# Minibinder variants against a Knr4/Smi1-like protein

The target was a Knr4/Smi1-like domain-containing protein from Gammaproteobacteria.

Target sequence: MNNLNEILDKFKGKEGFECSGQLSDESIHIMESELGISFPKQYKIFLKKYGYIEWFGHTIYGYAEDDDYHTVVCTMELREDDVPDNFERISNEGCVLESYGGGGYYFLYSDESERSGQVALFLDELFGKEAQSWSTFESFLEYMLSL

Starting minibinder sequence: MSAYLREQPPRVRDKALMFVRKMRDFALNDPGSPLFAYQKRKAMKRLRRRFGGEMSEGQLERLFDAAAEYVAAERRQ

A model of the two together, with the target as the first chain:
């Protein structure tokens, strides 16, 4: 996966880049246990390298002291959310990569899912339905770099 | 910008504006709608998590409402 590492390195050049730093396998396992899922390999590489990242108004959640950027905290918040009638609920088979400005969320499917490793955008104006998807975490990262 | 919003510390005001500026235009322009109510509830959870130790629930709601009014007016120009 040398393409993934090249893509991850490009975020270091972004204005305002910050990260929490490298994450141990034990810390990742704790996060997986708290969510009841297995993270895809590419996301674990991201977590081990950066924990979480932000740059110029954008974020990719992971492990962060700020709960607003912590995937476990944010995923559990949405799983426990009492959504309005006719909204589709968040799946239990993944984790949140970013809240789309309070209007939805980017979602990473766990290894247990039939959509393992895919990312999808779910929007409130579509009543929690999927608006867009990426075949892998890597392709989602390329999309985020292009913003 | 309202007097209340101007009186807030920049770190509080800027965060509230950041959350509201991510809300969709059609929600901000229809504050009576269920969609606005849902997006507000999610934004309030974040504001409460960040500032709940220093601001009351009523103060947080006033902060959100002031920010939402400002951004909605800003986008109508």
């Amino acid at each position: 996966m040398n393409n993934l590492n090249e893509i991850l390195d490009k975020f270091k050049g972004k204005e305002g880049f910050e990260c929490s730093g490298q994450l141990s396998d034990e810390s990742i396992h704790i996060m997986e246990s708290e969510l009841g899922i297995s993270f895809p390999k590419q996301y674990k590489i991201f977590l081990k390298k950066y924990g979480y990242i932000e740059w110029f108004g954008h974020t990719i959640y992971g492990y962060a002291e700020d709960d607003d950027y912590h995937t476990v905290v944010c995923t559990m918040e949405l799983r426990e959310d009492d959504v309005p009638d006719n909204f589709e609920r968040i799946s239990n088979e993944g984790c949140v990569l970013e809240s789309y400005g309070g209007g939805g969320y980017y979602f990473l499917y766990s290894d247990e899912s039939e959509r393992s490793g895919q990312v999808a955008l779910f929007l409130d104006e579509l009543f929690g339905k999927e608006a867009q998807s990426w075949s892998t975490f890597e392709s989602f990262l390329e999309y985020m770099l292009s913003l | 910008m309202s007097a209340y919003l101007r009186e807030q510390p920049p770190r509080v005001r800027d965060k509230a504006l950041m959350f509201v500026r991510k809300m969709r235009d059609f929600a901000l322009n229809d504050p009576g709608s269920p969609l606005f109510a849902y997006q507000k509830r999610k934004a309030m959870k974040r504001l409460r998590r960040r500032f709940g130790g220093e601001m009351s629930e009523g103060q947080l709601e006033r902060l959100f409402d002031a920010a939402a009014e400002y951004v909605a007016a800003e986008r109508r120009q």

All structures and binding changes described here were predicted by computer rather than measured.

## Trial 1: F19H

F19H, in the binder's second helix, was predicted to boost binding and became the current lead. Phenylalanine had only rested against target D68, whereas histidine kept that contact and added a hydrogen bond. A polar ring probably suited the carboxylate better.

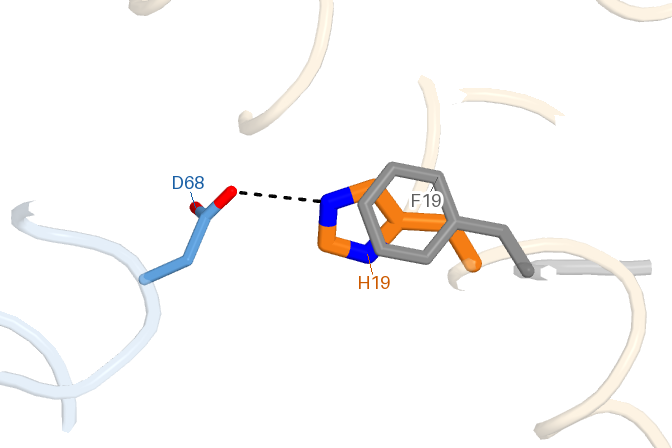
F19H beside target D68, with the old side chain in gray, the new one in orange and the target in blue. Each close-up shows one of several predicted models, with close polar atoms joined by dashes; some don't hold up in repeat predictions, and the text doesn't count them.

## Trial 2: K22Q

K22Q, also in helix 2, ranked lower than the current lead. Glutamine touched target G101 and made a backbone hydrogen bond to G102, but these apparently did not compensate for losing lysine's salt bridge to target E98.

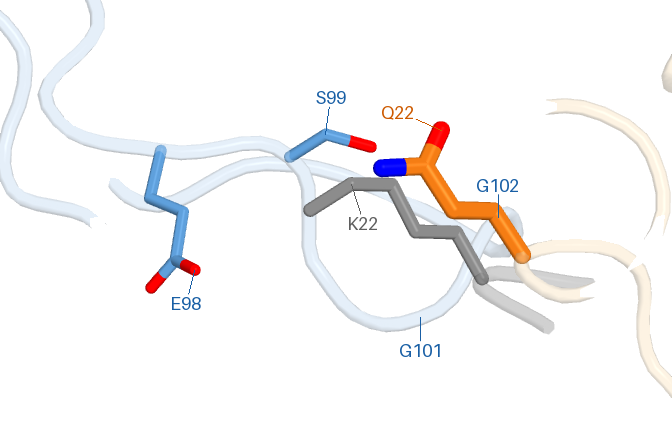
K22Q with target E98, S99, G101 and G102.

## Trial 3: F26K

The predicted effect of F26K, in helix 3, was negative. Phenylalanine had lain against target E125, while lysine found no lasting partner despite its complementary charge. Binder L35 also lost touch with E125, so looser packing may explain the drop.

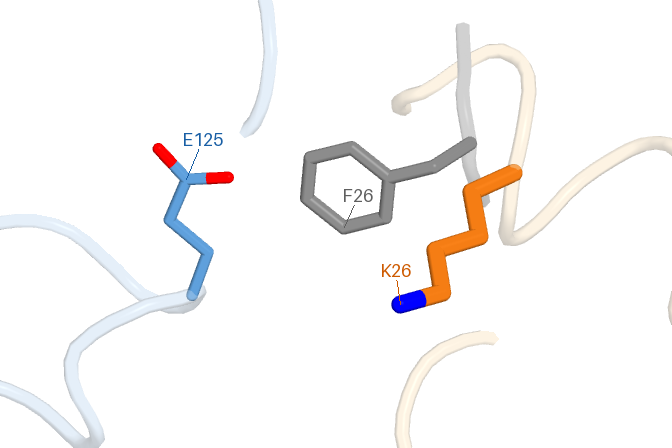
F26K near target E125.

## Trial 4: R50N

R50N, in helix 4, outperformed the current lead in silico and was kept. Arginine had bridged to target D66 and D68 in the starting design but had no stable contact after F19H. The shorter asparagine hydrogen-bonded to D68, suggesting that fit mattered more than charge here. Meanwhile, binder K22 traded its bridge to target E98 for a hydrogen bond to target Y61.

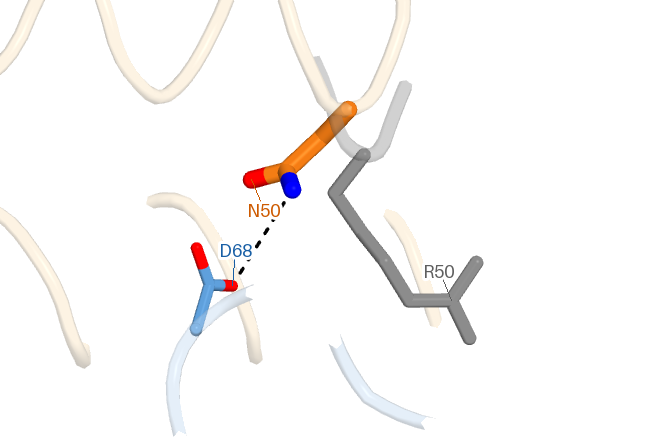
R50N beside target D68.

## Trial 5: H19R

With H19R in helix 2, the design was predicted to bind worse. Arginine only grazed target D68 and G101, giving up histidine's hydrogen bond, and binder M18 lost its contact with D68. The long side chain probably fitted this spot less well than a compact ring.

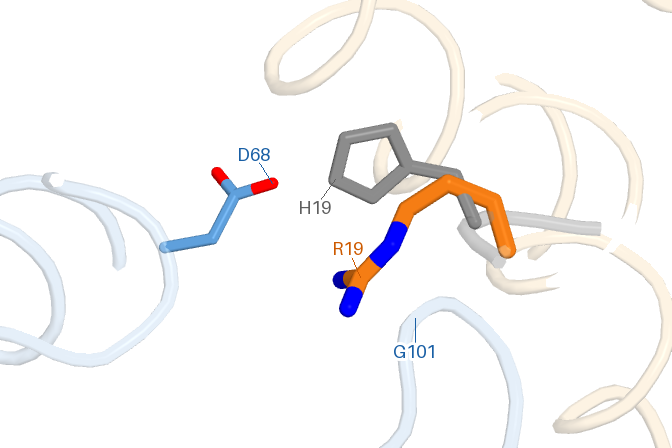
H19R with target D68 and G101.

## Trial 6: K22H

K22H left the ranking essentially unchanged and was not kept. Histidine lost lysine's hydrogen bonds to target Y61 and G102, but leaned on target S99 and preserved the backbone bond to G103. The lost bonds appeared to be dispensable or compensated.

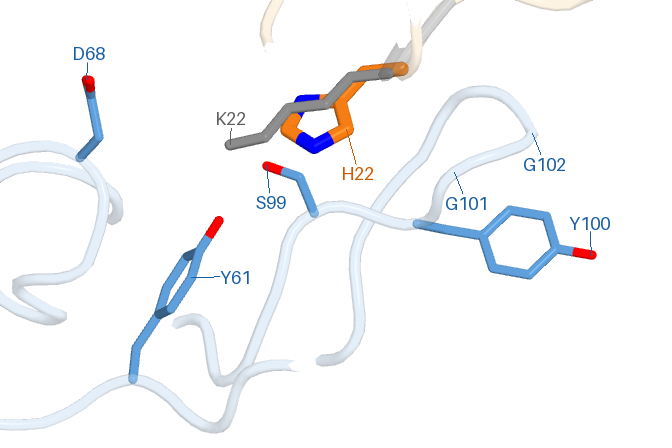
K22H among target Y61, S99, Y100, G101 and G102.

## Trial 7: R24S

R24S, in the loop after helix 2, ranked higher and joined the current lead. Arginine had touched target G103 and formed a salt bridge with E125, while serine nestled against target G102 and E125. A small residue may have sat more comfortably by this glycine-rich target loop, although binder R46 also gained contact with target E77.

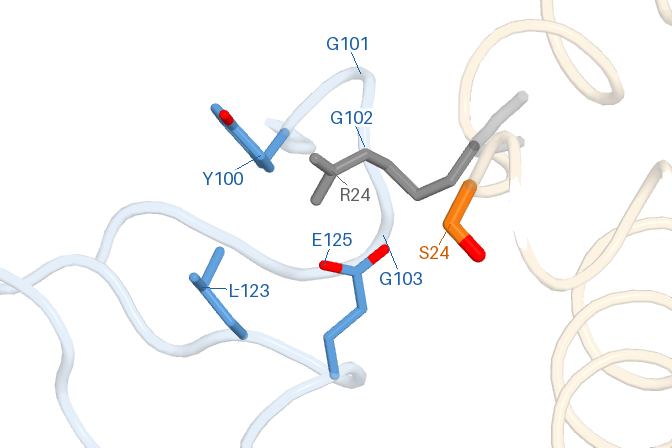
R24S with target Y100 through G103, L123 and E125.

## Trial 8: F26K

On the new lead, the predicted effect of F26K was neutral, and phenylalanine stayed. The ring now only brushed target E125, whereas lysine settled against it and binder S24 gained a hydrogen bond to it. Compared with trial 3, there was probably little aromatic packing to lose.

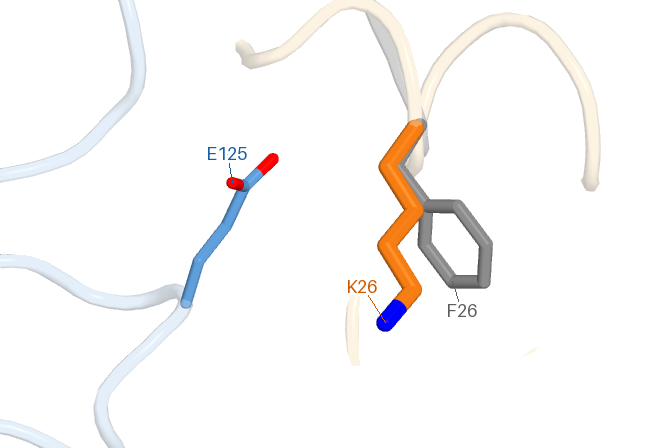
F26K beside target E125.

## Trial 9: M23N

The loop change M23N was predicted to diminish binding. Methionine had only skimmed target G101 through G103, and asparagine made similarly faint contacts with S99 and G103. However, binder K22 lost its backbone bond to G103, and binder S24 parted from target G102 and E125. Methionine may have helped position its neighbours.

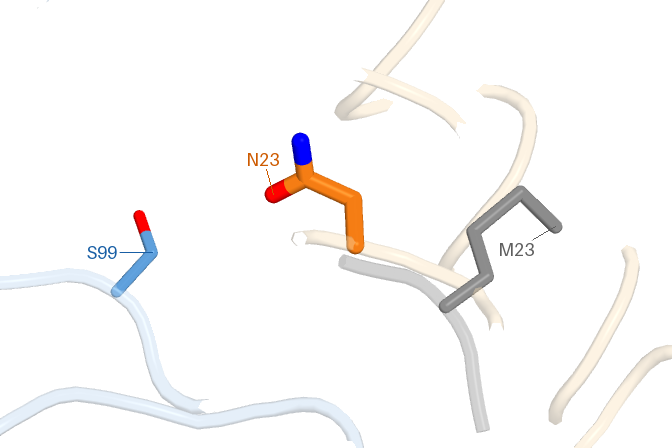
M23N near target S99.

## Trial 10: K45Y and N50H

Together, K45Y and N50H in helix 4 underperformed in silico. Tyrosine touched target E77 as lysine had, and histidine retained the hydrogen bond to target D68. The nearby arginines rearranged: binder R46 gained a bridge to D68, while binder R49 switched its bridge from D68 to target D67 and left target V73. That rearrangement may have been costly, but neither change could be blamed individually.

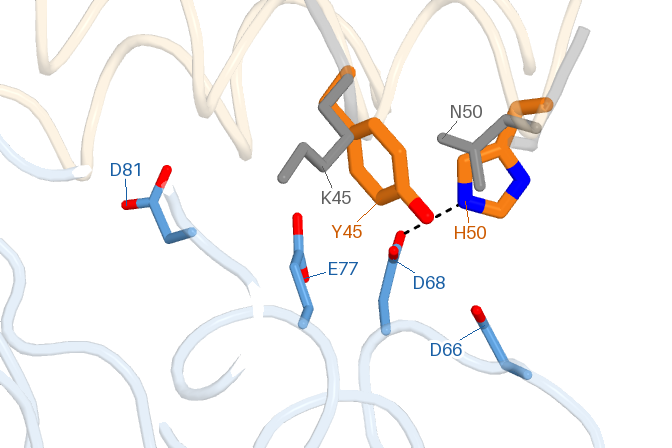
K45Y and N50H with target D66, D68, E77 and D81.

## Trial 11: K22Q

This time K22Q ranked level with the current lead, which kept its lysine. Both residues touched target S99 and bonded through the backbone to G103. Unlike in trial 2, there was no salt bridge to target E98 to forfeit, which plausibly explains the different outcome.

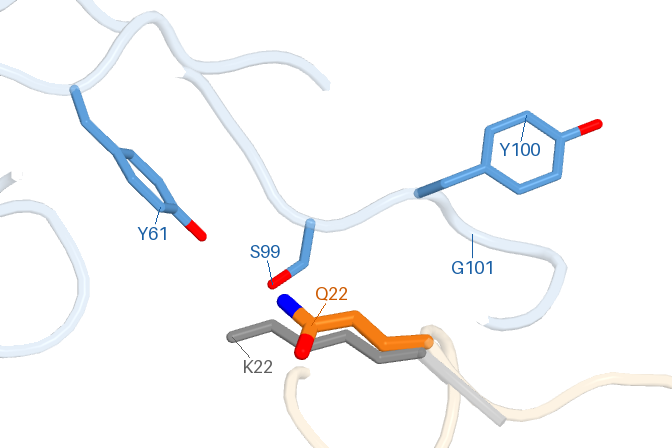
K22Q with target Y61, S99, Y100 and G101.

## Trial 12: M23Q

M23Q had a negative predicted effect. Glutamine made only glancing contacts with target S99, G103 and D124. Binder S24 again lost target G102 and E125, and binder Y38 lost D124. Both polar amides tried here thus seemed to unsettle a loop that the hydrophobic methionine supported.

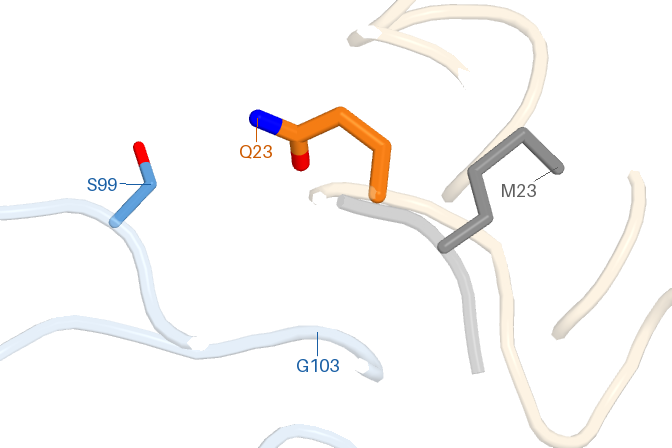
M23Q near target S99 and G103.

## Trial 13: K22Y

K22Y made no appreciable difference to predicted binding and was set aside. Tyrosine reproduced lysine's contact with target S99 and its backbone bond to G103. A bond between backbones requires no particular side chain, which may explain why a bulky ring was tolerated.

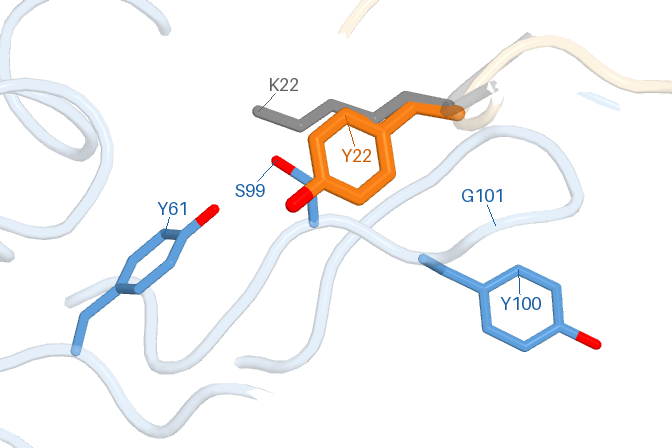
K22Y among target Y61, S99, Y100 and G101.

## Trial 14: F26K and K42L

Combining F26K in helix 3 with K42L in helix 4 gave a design predicted to bind better, and both changes were kept. Binder K26 lay against target E125, which phenylalanine had only brushed. At position 42, a salt bridge to target D124 gave way to hydrophobic contact with L78, on a target helix. Binder Y38 lost its hydrogen bond to target D81, and binder S24 its contact with target G102.

Because F26K alone had been neutral on the same lead, the gain probably came from pairing the leucines, which can shield nonpolar surface from water. K42L was never tried alone, however, so a joint effect remained possible.

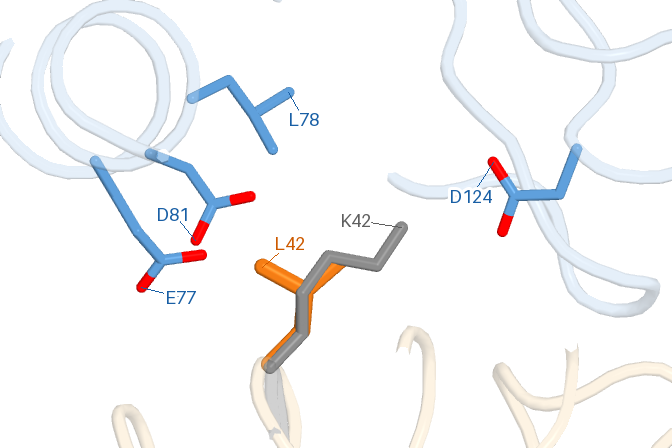
K42L with target E77, L78, D81 and D124.

## Trial 15: K22L

K22L performed about as well as the current lead in silico and was not adopted. Leucine maintained the contact with target S99 and the backbone bond to G103, again suggesting that neither needed a charged side chain.

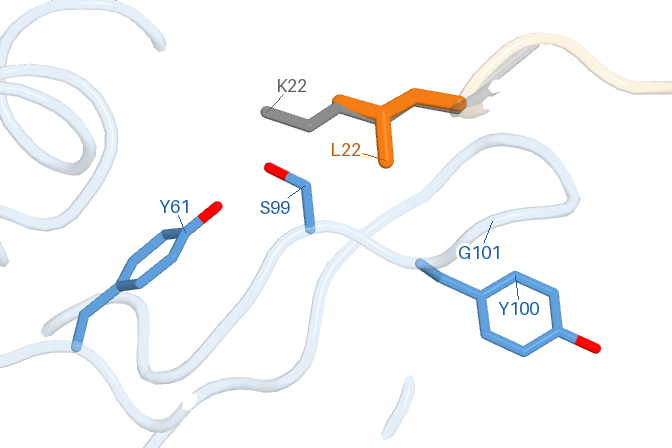
K22L beside target Y61, S99, Y100 and G101.

## Trial 16: K15R

Predicted binding held steady with K15R, in helix 2, so lysine remained. Both side chains formed salt bridges with target D66 and D68, and this acidic loop appeared to accept either positive group.

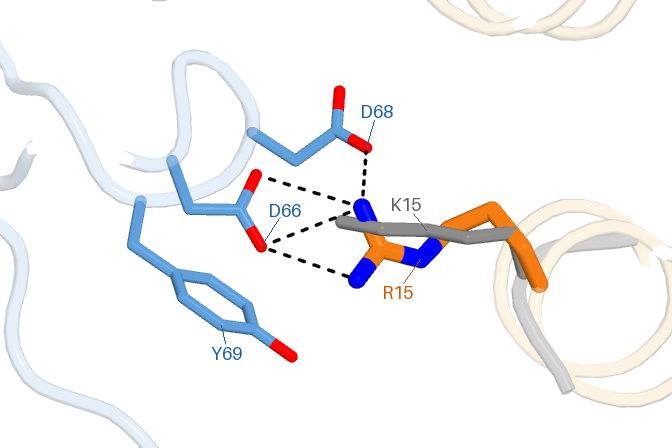
K15R with target D66, D68 and Y69.

## The final design and what the target favors

The best design came from trial 14 and carried F19H, R24S, F26K, K42L and R50N. It ranked far higher than the start, and its interface was predicted with confidence.

Final sequence: MSAYLREQPPRVRDKALMHVRKMSDKALNDPGSPLFAYQKRLAMKRLRRNFGGEMSEGQLERLFDAAAEYVAAERRQ

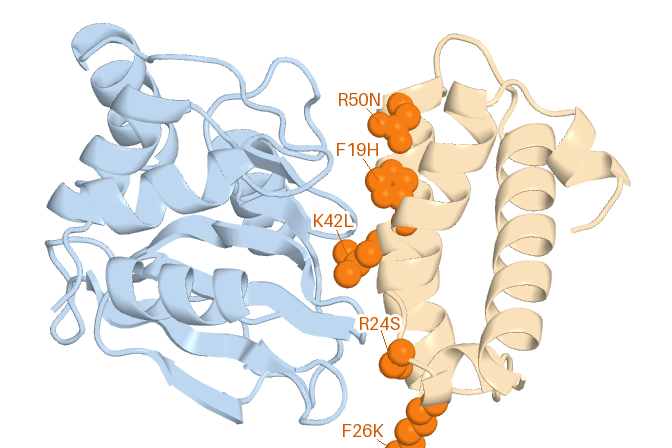
The final complex, with the target in pale blue, the binder in pale orange and the changed side chains as orange spheres.

The predictions favored a binder that met this acidic surface with well-placed positive charges. Binder K15 bridged to target D66 and D68, binder R41 and K45 to target D81, and binder R46 and R49 to target E77, with R49 also reaching D68. Hydrophobic contact came from binder L42 against target L78, and binder Y38 against target V83, P84 and F87. Several of these positions were never varied, so their importance was inferred from the modelled structure alone.

Near target D68, the predictions preferred compact hydrogen-bonding side chains, namely histidine at binder position 19 and asparagine at 50. In the binder loop they favored methionine at 23 and a small serine at 24. Position 22 accepted varied side chains once it no longer bridged to target E98, and lysine at 26 was tolerated where it reached target E125.

The predictions disfavored polar amides at 23, the K45Y and N50H combination, and reliance on charge alone: even against this acidic site, arginine ranked below a smaller polar residue at positions 19, 24 and 50.